Substitutions in a minibinder against 2-oxoglutarate:acceptor oxidoreductase

The target was a bacterial 2-oxoglutarate:acceptor oxidoreductase, possibly just one domain of it.

Target sequence: MKTNGHRYEIRYAAVGGQGIITAGALLVDIAVKMENKYALESPTYTATVRGGPTKVDILISDQRILFPQANAIDLFVCTFQTPFDLYRSRVKDDAIVIVDSNLVKELGDTRKWKIYQVPIINETKKQLGNVVLTSVVTLSMTQKLTGIIQYENMVEYIKKWAPKDFVDLNIKAIELGRNLI

Starting binder sequence: MEFDVSKMTREEFEAKAKEYYGNDDEIVNLLLKAYDELKAEEGFEEKYIRFLQPGDEISDEPPRFLR

Predicted starting complex, target first:
């Protein structure tokens, strides 16, 4: 097991259309189906407001998860300033924090975070042609920095479940995420 | 197991939690605390809690990728 405790806590925060709900879904499916772990996801979003704040909390453990809310977030990934300001409060002092370098400009007090400021959205558009692939780019960054899922299982999952015409593009998304960090 | 918090009353949520956790009042109370906190968040129309465990099959593959 790669966890150092009973559960690992992840928050993705963004605006609608940036793929974080899908990223969370992919992560928990791999952890459970291929890695035999307990997981919880708790997405919160607005269906009727285009571009509104969105977050998803993800808990992963080798034991049953009893309390279903994030209390001390180990990894925070955020791709827009407004959700960053709204959803940073439960991020722990020494968390890993990944922000979009173009869209999150003001970090405030960074405490003892390990910070990656990388042009997530712009590079996804440039190299992959579609911002929807931010989902897999985010998944890949998560895998590399935390090891909460195995690289080989993430690749196998994509090959099996991605639409066949888009498998190669999603593999490129994995490579991009690994190269950004 | 999935709880669609945005569409459930507190009573419906509690009943579902008790059906799953039965005789564990502490766990049910923790779930109700999570319900109350999610329900109090303003500006969101969709609020879910989804538990997954070893042995679960991925039965929602297409709908999940289409959200």
């Amino acid at each position: 097991m790669k966890t150092n405790g009973h559960r690992y806590e992840i928050r993705y925060a963004a605006v609608g259309g940036q793929g974080i709900i899908t990223a969370g879904a992919l992560l928990v499916d791999i952890a459970v189906k291929m890695e035999n772990k307990y997981a919880l996801e708790s997405p919160t979003y607005t269906a009727t407001v285009r571009g509104g704040p969105t977050k998803v909390d993800i808990l992963i453990s080798d034991q049953r998860i009893l309390f279903p809310q994030a209390n001390a977030i180990d990894l925070f990934v955020c791709t827009f300033q407004t959700p960053f300001d709204l959803y940073r409060s439960r991020v722990k002092d020494d968390a890993i924090v990944i922000v979009d370098s173009n869209l999150v400009k003001e970090l405030g007090d960074t405490r003892k975070w390990k910070i990656y400021q990388v042009p997530i959205i712009n590079e996804t558009k440039k190299q992959l042609g579609n911002v929807v692939l931010t989902s897999v780019v985010t998944l890949s960054m998560t895998q590399k920095l935390t090891g909460i899922i195995q690289y080989e299982n993430m690749v196998e999952y994509i090959k099996k479940w991605a639409p066949k015409d888009f498998v190669d593009l999603n593999i490129k998304a994995i490579e991009l995420g690994r190269n950004l960090i | 197991m999935e709880f669609d918090v945005s569409k459930m009353t507190r009573e419906e949520f509690e009943a579902k939690a008790k059906e799953y956790y039965g005789n564990d009042d502490e766990i049910v109370n923790l779930l109700l605390k999570a319900y109350d906190e999610l329900k109090a968040e303003e500006g969101f129309e969709e609020k879910y809690i989804r538990f997954l465990q070893p042995g679960d099959e991925i039965s929602d593959e297409p709908p999940r990728f289409l959200r």

Every structure and every effect on binding described here was predicted by computer, not measured.

The first design put alanine in place of the binder's Leu52, a strand residue that touched target Val28 and Val32. Predicted binding was about the same, so the starting sequence remained the reference, the best design so far. Alanine kept the Val32 contact and a backbone hydrogen bond to target Ala39, suggesting that a long side chain was dispensable.

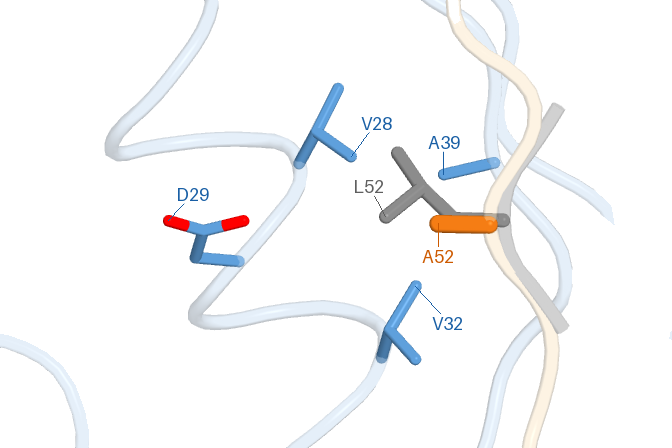
Alanine (orange) in place of Leu52 (gray), with target Val28, Val32 and Ala39 (blue). Only one of the repeated predictions is pictured each time, with dashes for its possible hydrogen bonds; the description keeps to bonds found in a majority of the models.

Next came alanine in place of Leu30, phenylalanine in place of Glu37 and arginine in place of Glu46. On the target, Leu30 had touched Phe67, Glu37 had met Gln69 and formed a salt bridge with Arg90, and Glu46 had lain against Tyr45. This was a far better predicted binder and became the reference. Ala30 now touched target Leu66, Phe37 rested on target Gln69 and Arg90, and Arg46 added target Ala47. Binder Asp24 and Glu26 also gained salt bridges to target Arg64. The helix may have settled more favorably, but no single substitution could be credited.

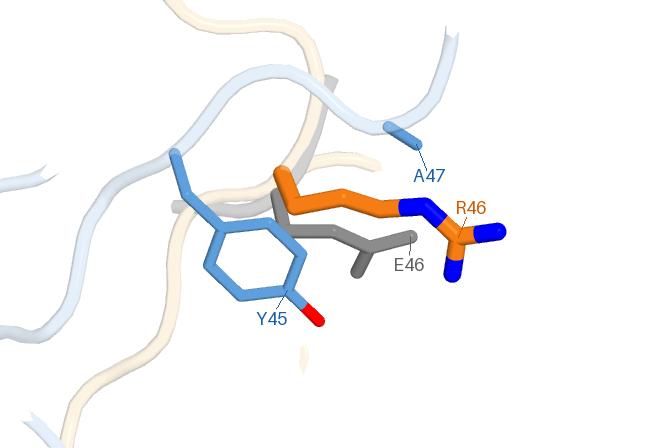
Arginine in place of Glu46, with target Tyr45 and Ala47.

The third design had serine in place of Glu45, alanine in place of Leu52 and lysine in place of Phe65. Glu45 had hydrogen-bonded to target Tyr45, Ala47 and Thr48, Leu52 had touched target Val32, and Phe65 had covered target Ile21, Glu41 and Pro43. The result was a poorer predicted binder. Serine lost Thr48, and lysine found no steady partner. Since Ala52 had been tolerated earlier, these losses seemed the likelier causes.

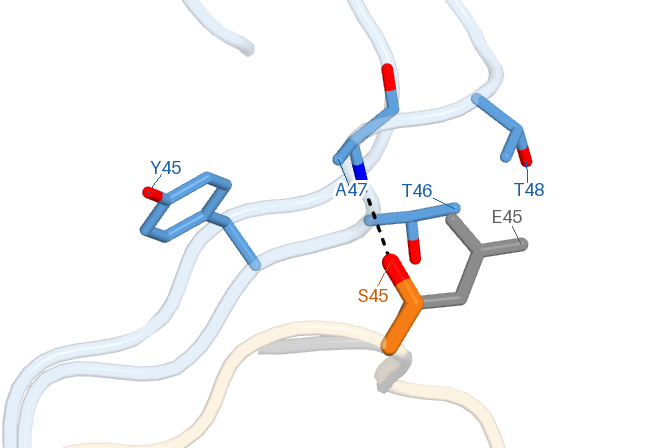
Serine in place of Glu45, with target Tyr45, Ala47 and Thr48.

Tryptophan in place of Tyr48 enlarged a ring that lay against target Pro43 and Tyr45. It made a comparable predicted binder and was not kept. Tryptophan preserved those contacts and added a hydrogen bond to Tyr45, but binder Phe44 lost much of its packing, perhaps cancelling the gain.

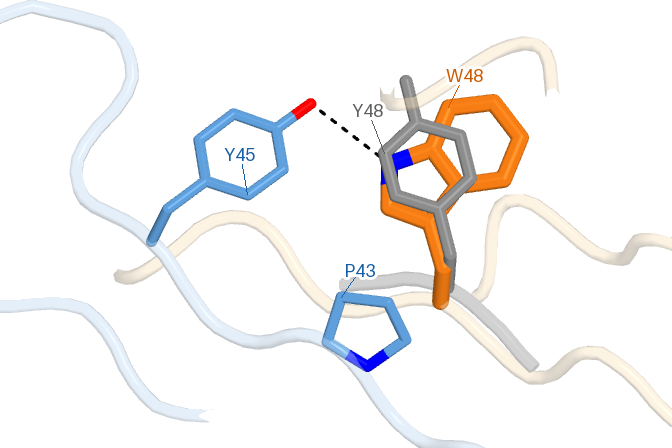
Tryptophan in place of Tyr48, with target Pro43 and Tyr45.

Leucine was then tried in place of Arg50, a strand residue that formed salt bridges with target Asp29 and Glu41. The design was a far poorer predicted binder. Leucine retained the backbone bond to Glu41 and reached target Ala25 and Val28, but hydrophobic contact apparently could not replace a positive charge beside those acids.

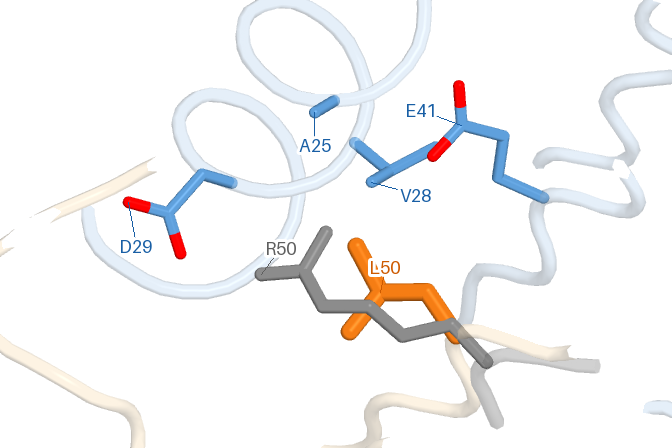
Leucine in place of Arg50, with target Ala25, Val28, Asp29 and Glu41.

The sixth design combined tryptophan in place of Phe37, aspartate in place of Phe44 and asparagine in place of Phe65. On the target, Phe37 had touched Gln69 and Arg90; Phe44 had nestled among Thr44, Tyr45, Lys55 and Tyr87; and Phe65 had met Ile21, Glu41 and Pro43. A poorer predicted binder emerged. Trp37 lay on target Pro68 and Gln69, but Asp44 had no stable contact and Asn65 only grazed target Tyr45. The small polar residues probably could not cover the surfaces that the loop rings had, though their separate effects were unknown.

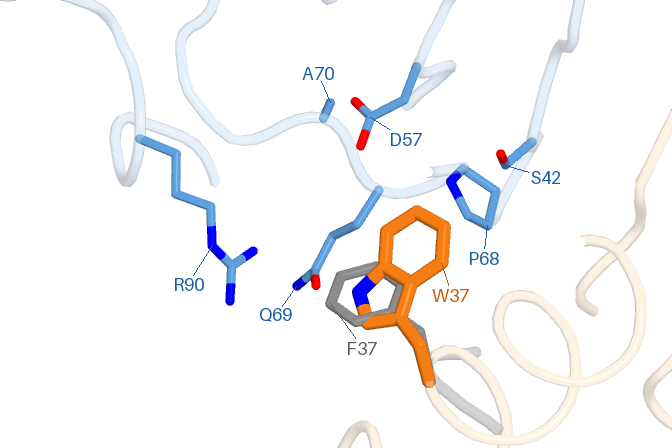
Tryptophan in place of Phe37, with target Pro68, Gln69 and Arg90.

Tyrosine in place of Gly43 added a ring where the binder's loop had only brushed target Thr46. This gave a poorer predicted binder, even though tyrosine settled against target Thr46 and Pro53. Binder Phe37 traded target Arg90 for Pro68, but the contacts did not clearly explain the decline.

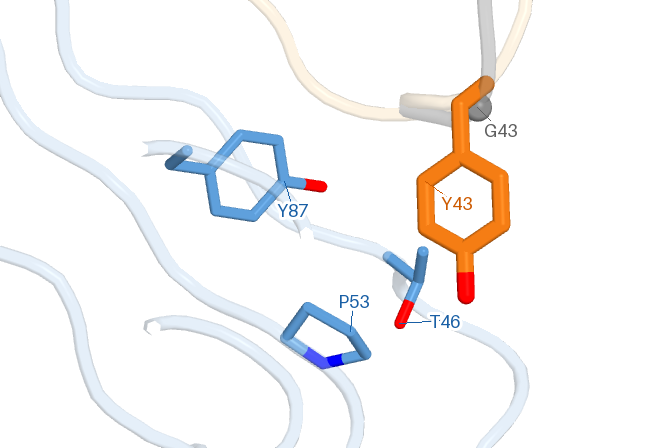
Tyrosine in place of Gly43, with target Thr46, Pro53 and Tyr87.

The eighth design put glutamine in place of Ala34, a helix residue resting on target Pro68. It was a better predicted binder and became the reference. Glutamine kept that contact while hydrogen-bonding to target Ser42 and the backbone of Gln69. Its longer, amide-tipped side chain probably helped by reaching polar partners unavailable to alanine.

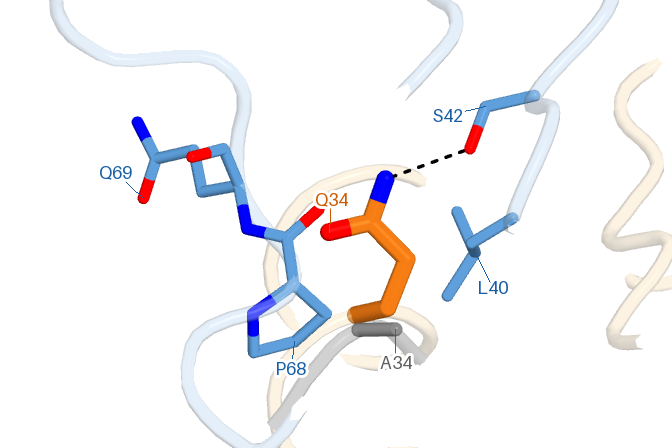
Glutamine in place of Ala34, with target Ser42, Pro68 and Gln69.

Then came leucine in place of Phe44, tyrosine in place of Lys47 and tyrosine in place of Leu52. On the target, Phe44 had contacted Thr44, Tyr45, Pro53, Lys55 and Tyr87, while Lys47 had touched Thr44, and Leu52 had met Val32. Together they made a poorer predicted binder. The tyrosines preserved their predecessors' contacts, but Leu44 held only Thr44, and binder Arg50 lost its salt bridge to target Asp29. Either loss could have contributed.

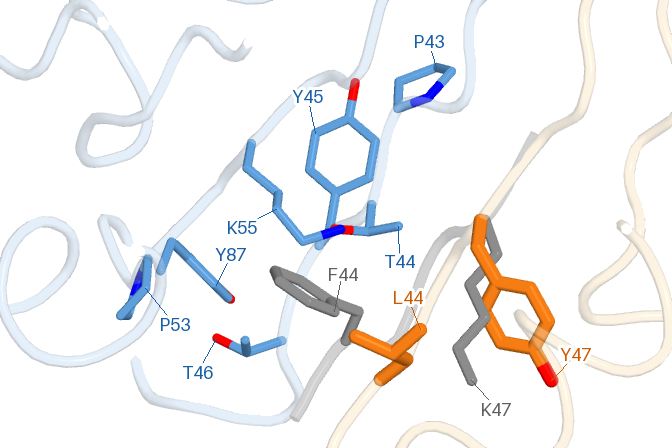
Leucine in place of Phe44 and tyrosine in place of Lys47, with target Thr44, Tyr45, Pro53, Lys55 and Tyr87.

The tenth design carried glutamate in place of the binder's Lys33, lysine in place of Glu45 and tyrosine in place of Lys47. Lys33 had skimmed target Pro68, Glu45 had bonded to the backbone of target Tyr45 and Ala47, and Lys47 had touched target Thr44. It proved a far poorer predicted binder. Glu33 stayed peripheral and Tyr47 kept Thr44, whereas Lys45 gave up those bonds for target Thr44 and Tyr87. Disturbed pairing at the start of the binder's strand was a plausible cause, though no substitution was isolated.

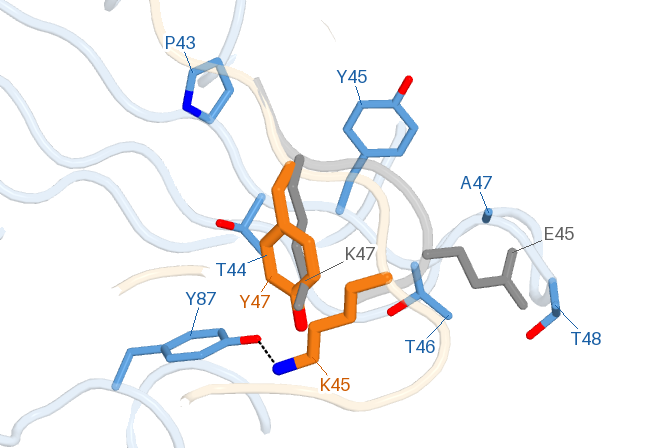
Lysine in place of Glu45 and tyrosine in place of Lys47, with target Thr44, Tyr45, Ala47 and Tyr87.

Another design had isoleucine in place of Leu38, tyrosine in place of Glu45 and valine in place of Ile58. On the target, Leu38 had met Ser42, Glu45 had bonded to Tyr45 and Ala47, and Ile58 had touched Val32 and Lys33. The combination was a poorer predicted binder. Ile38 scarcely reached Ser42, Val58 lost Val32, and the new tyrosine lay against target Tyr45 and Thr46 without glutamate's hydrogen bonds. These losses may have added up.

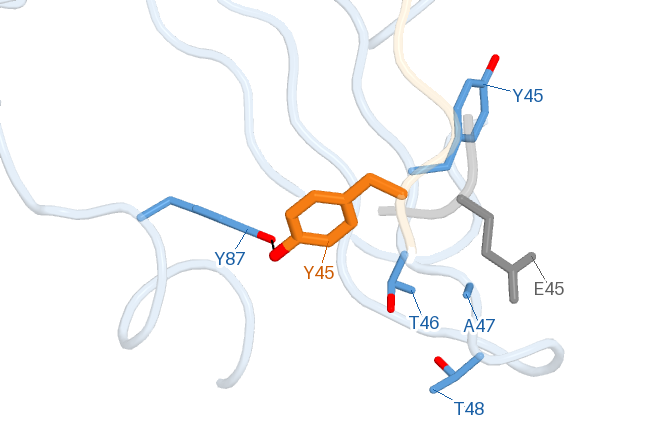
Tyrosine in place of Glu45, with target Tyr45, Thr46 and Ala47.

Tyrosine in place of Pro54 changed a loop residue seated against target Asn36, Lys37 and Tyr38. A far poorer predicted binder resulted. Tyrosine lost Lys37, and binder Gln34 lost its bond to target Gln69. These changes were modest for so large a drop, so proline's rigidity may also have mattered.

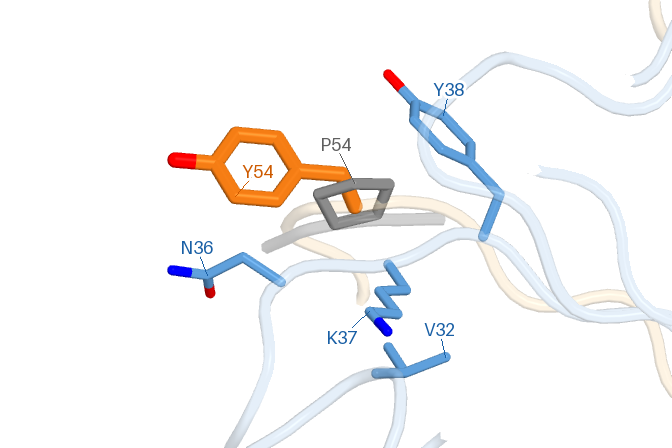
Tyrosine in place of Pro54, with target Asn36, Lys37 and Tyr38.

With tyrosine in place of Phe37, which had leaned on target Gln69, the design was neither a better nor a poorer predicted binder, and the reference stood. The ring still met Gln69, and its hydroxyl apparently added little.

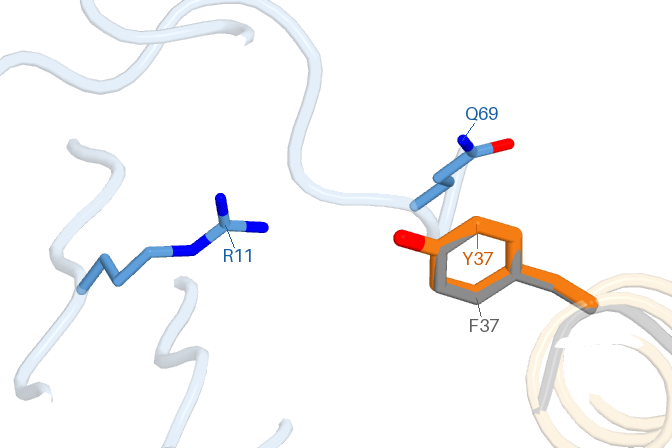
Tyrosine in place of Phe37, with target Arg11 and Gln69.

Valine in place of Ile27 shortened a helix residue in light contact with target Arg64, Ile65 and Leu66. It yielded a similar predicted binder and was not carried forward. Valine still brushed Arg64 and Leu66, suggesting that the missing carbon had contributed little.

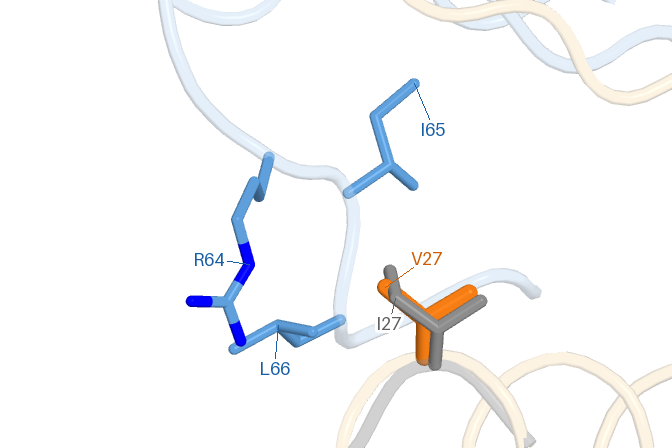
Valine in place of Ile27, with target Arg64, Ile65 and Leu66.

The fifteenth design put glutamine in place of Phe37, tryptophan in place of Tyr48 and histidine in place of Arg50. On the target, Phe37 had touched Gln69, Tyr48 had covered Pro43 and Tyr45, and Arg50 had paired with Asp29 and Glu41. This was a far poorer predicted binder. It could not be placed reliably on the target, so no new contacts could be read. Losing arginine was the main suspect, because leucine there had been costly while Trp48 alone had been tolerated.

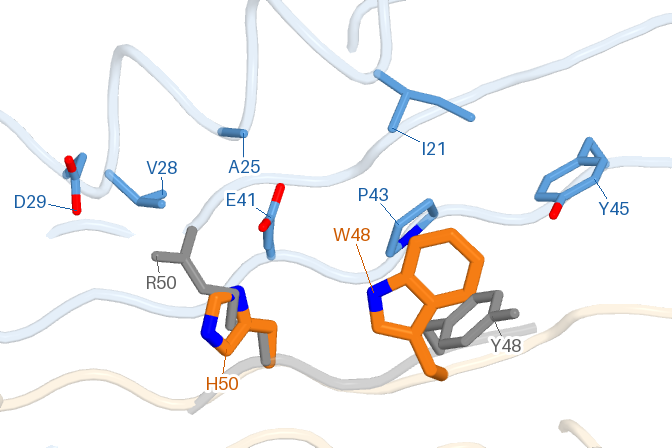
Histidine in place of Arg50 and tryptophan in place of Tyr48, with target Asp29, Glu41, Pro43 and Tyr45.

The best design overall was therefore the eighth, a far better predicted binder than the start, with a confidently modelled interface. It carried Ala30, Gln34, Phe37 and Arg46.

Final binder sequence: MEFDVSKMTREEFEAKAKEYYGNDDEIVNALLKQYDFLKAEEGFERKYIRFLQPGDEISDEPPRFLR

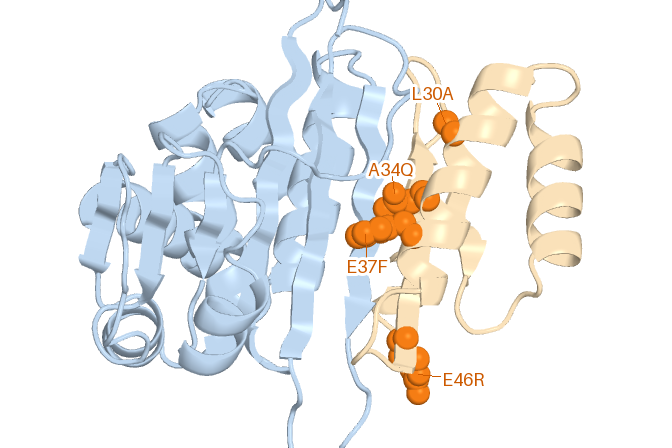
The final complex, with the target pale blue, the binder pale orange and the substituted side chains as orange spheres.

So what did this target want? The predictions favored a binder strand, residues 45 to 52, paired with the target backbone from Ala39 to Tyr45, with arginine at 50 facing target Asp29 and Glu41. Around it, single substitutions supported glycine at 43, proline at 54 and a hydrogen-bonding glutamine at 34 in the helix. With less certainty, combined substitutions supported phenylalanines at 44 and 65, glutamate at 45, and the grouping of a small residue at 30, an aromatic at 37 and arginine at 46. Binder positions 27, 48 and 52 allowed some variation. The changes to avoid, by these predictions, were removing the charge at 50, putting a bulky ring at 43 or 54, shrinking the loop aromatics and disturbing the hydrogen bonds at 45.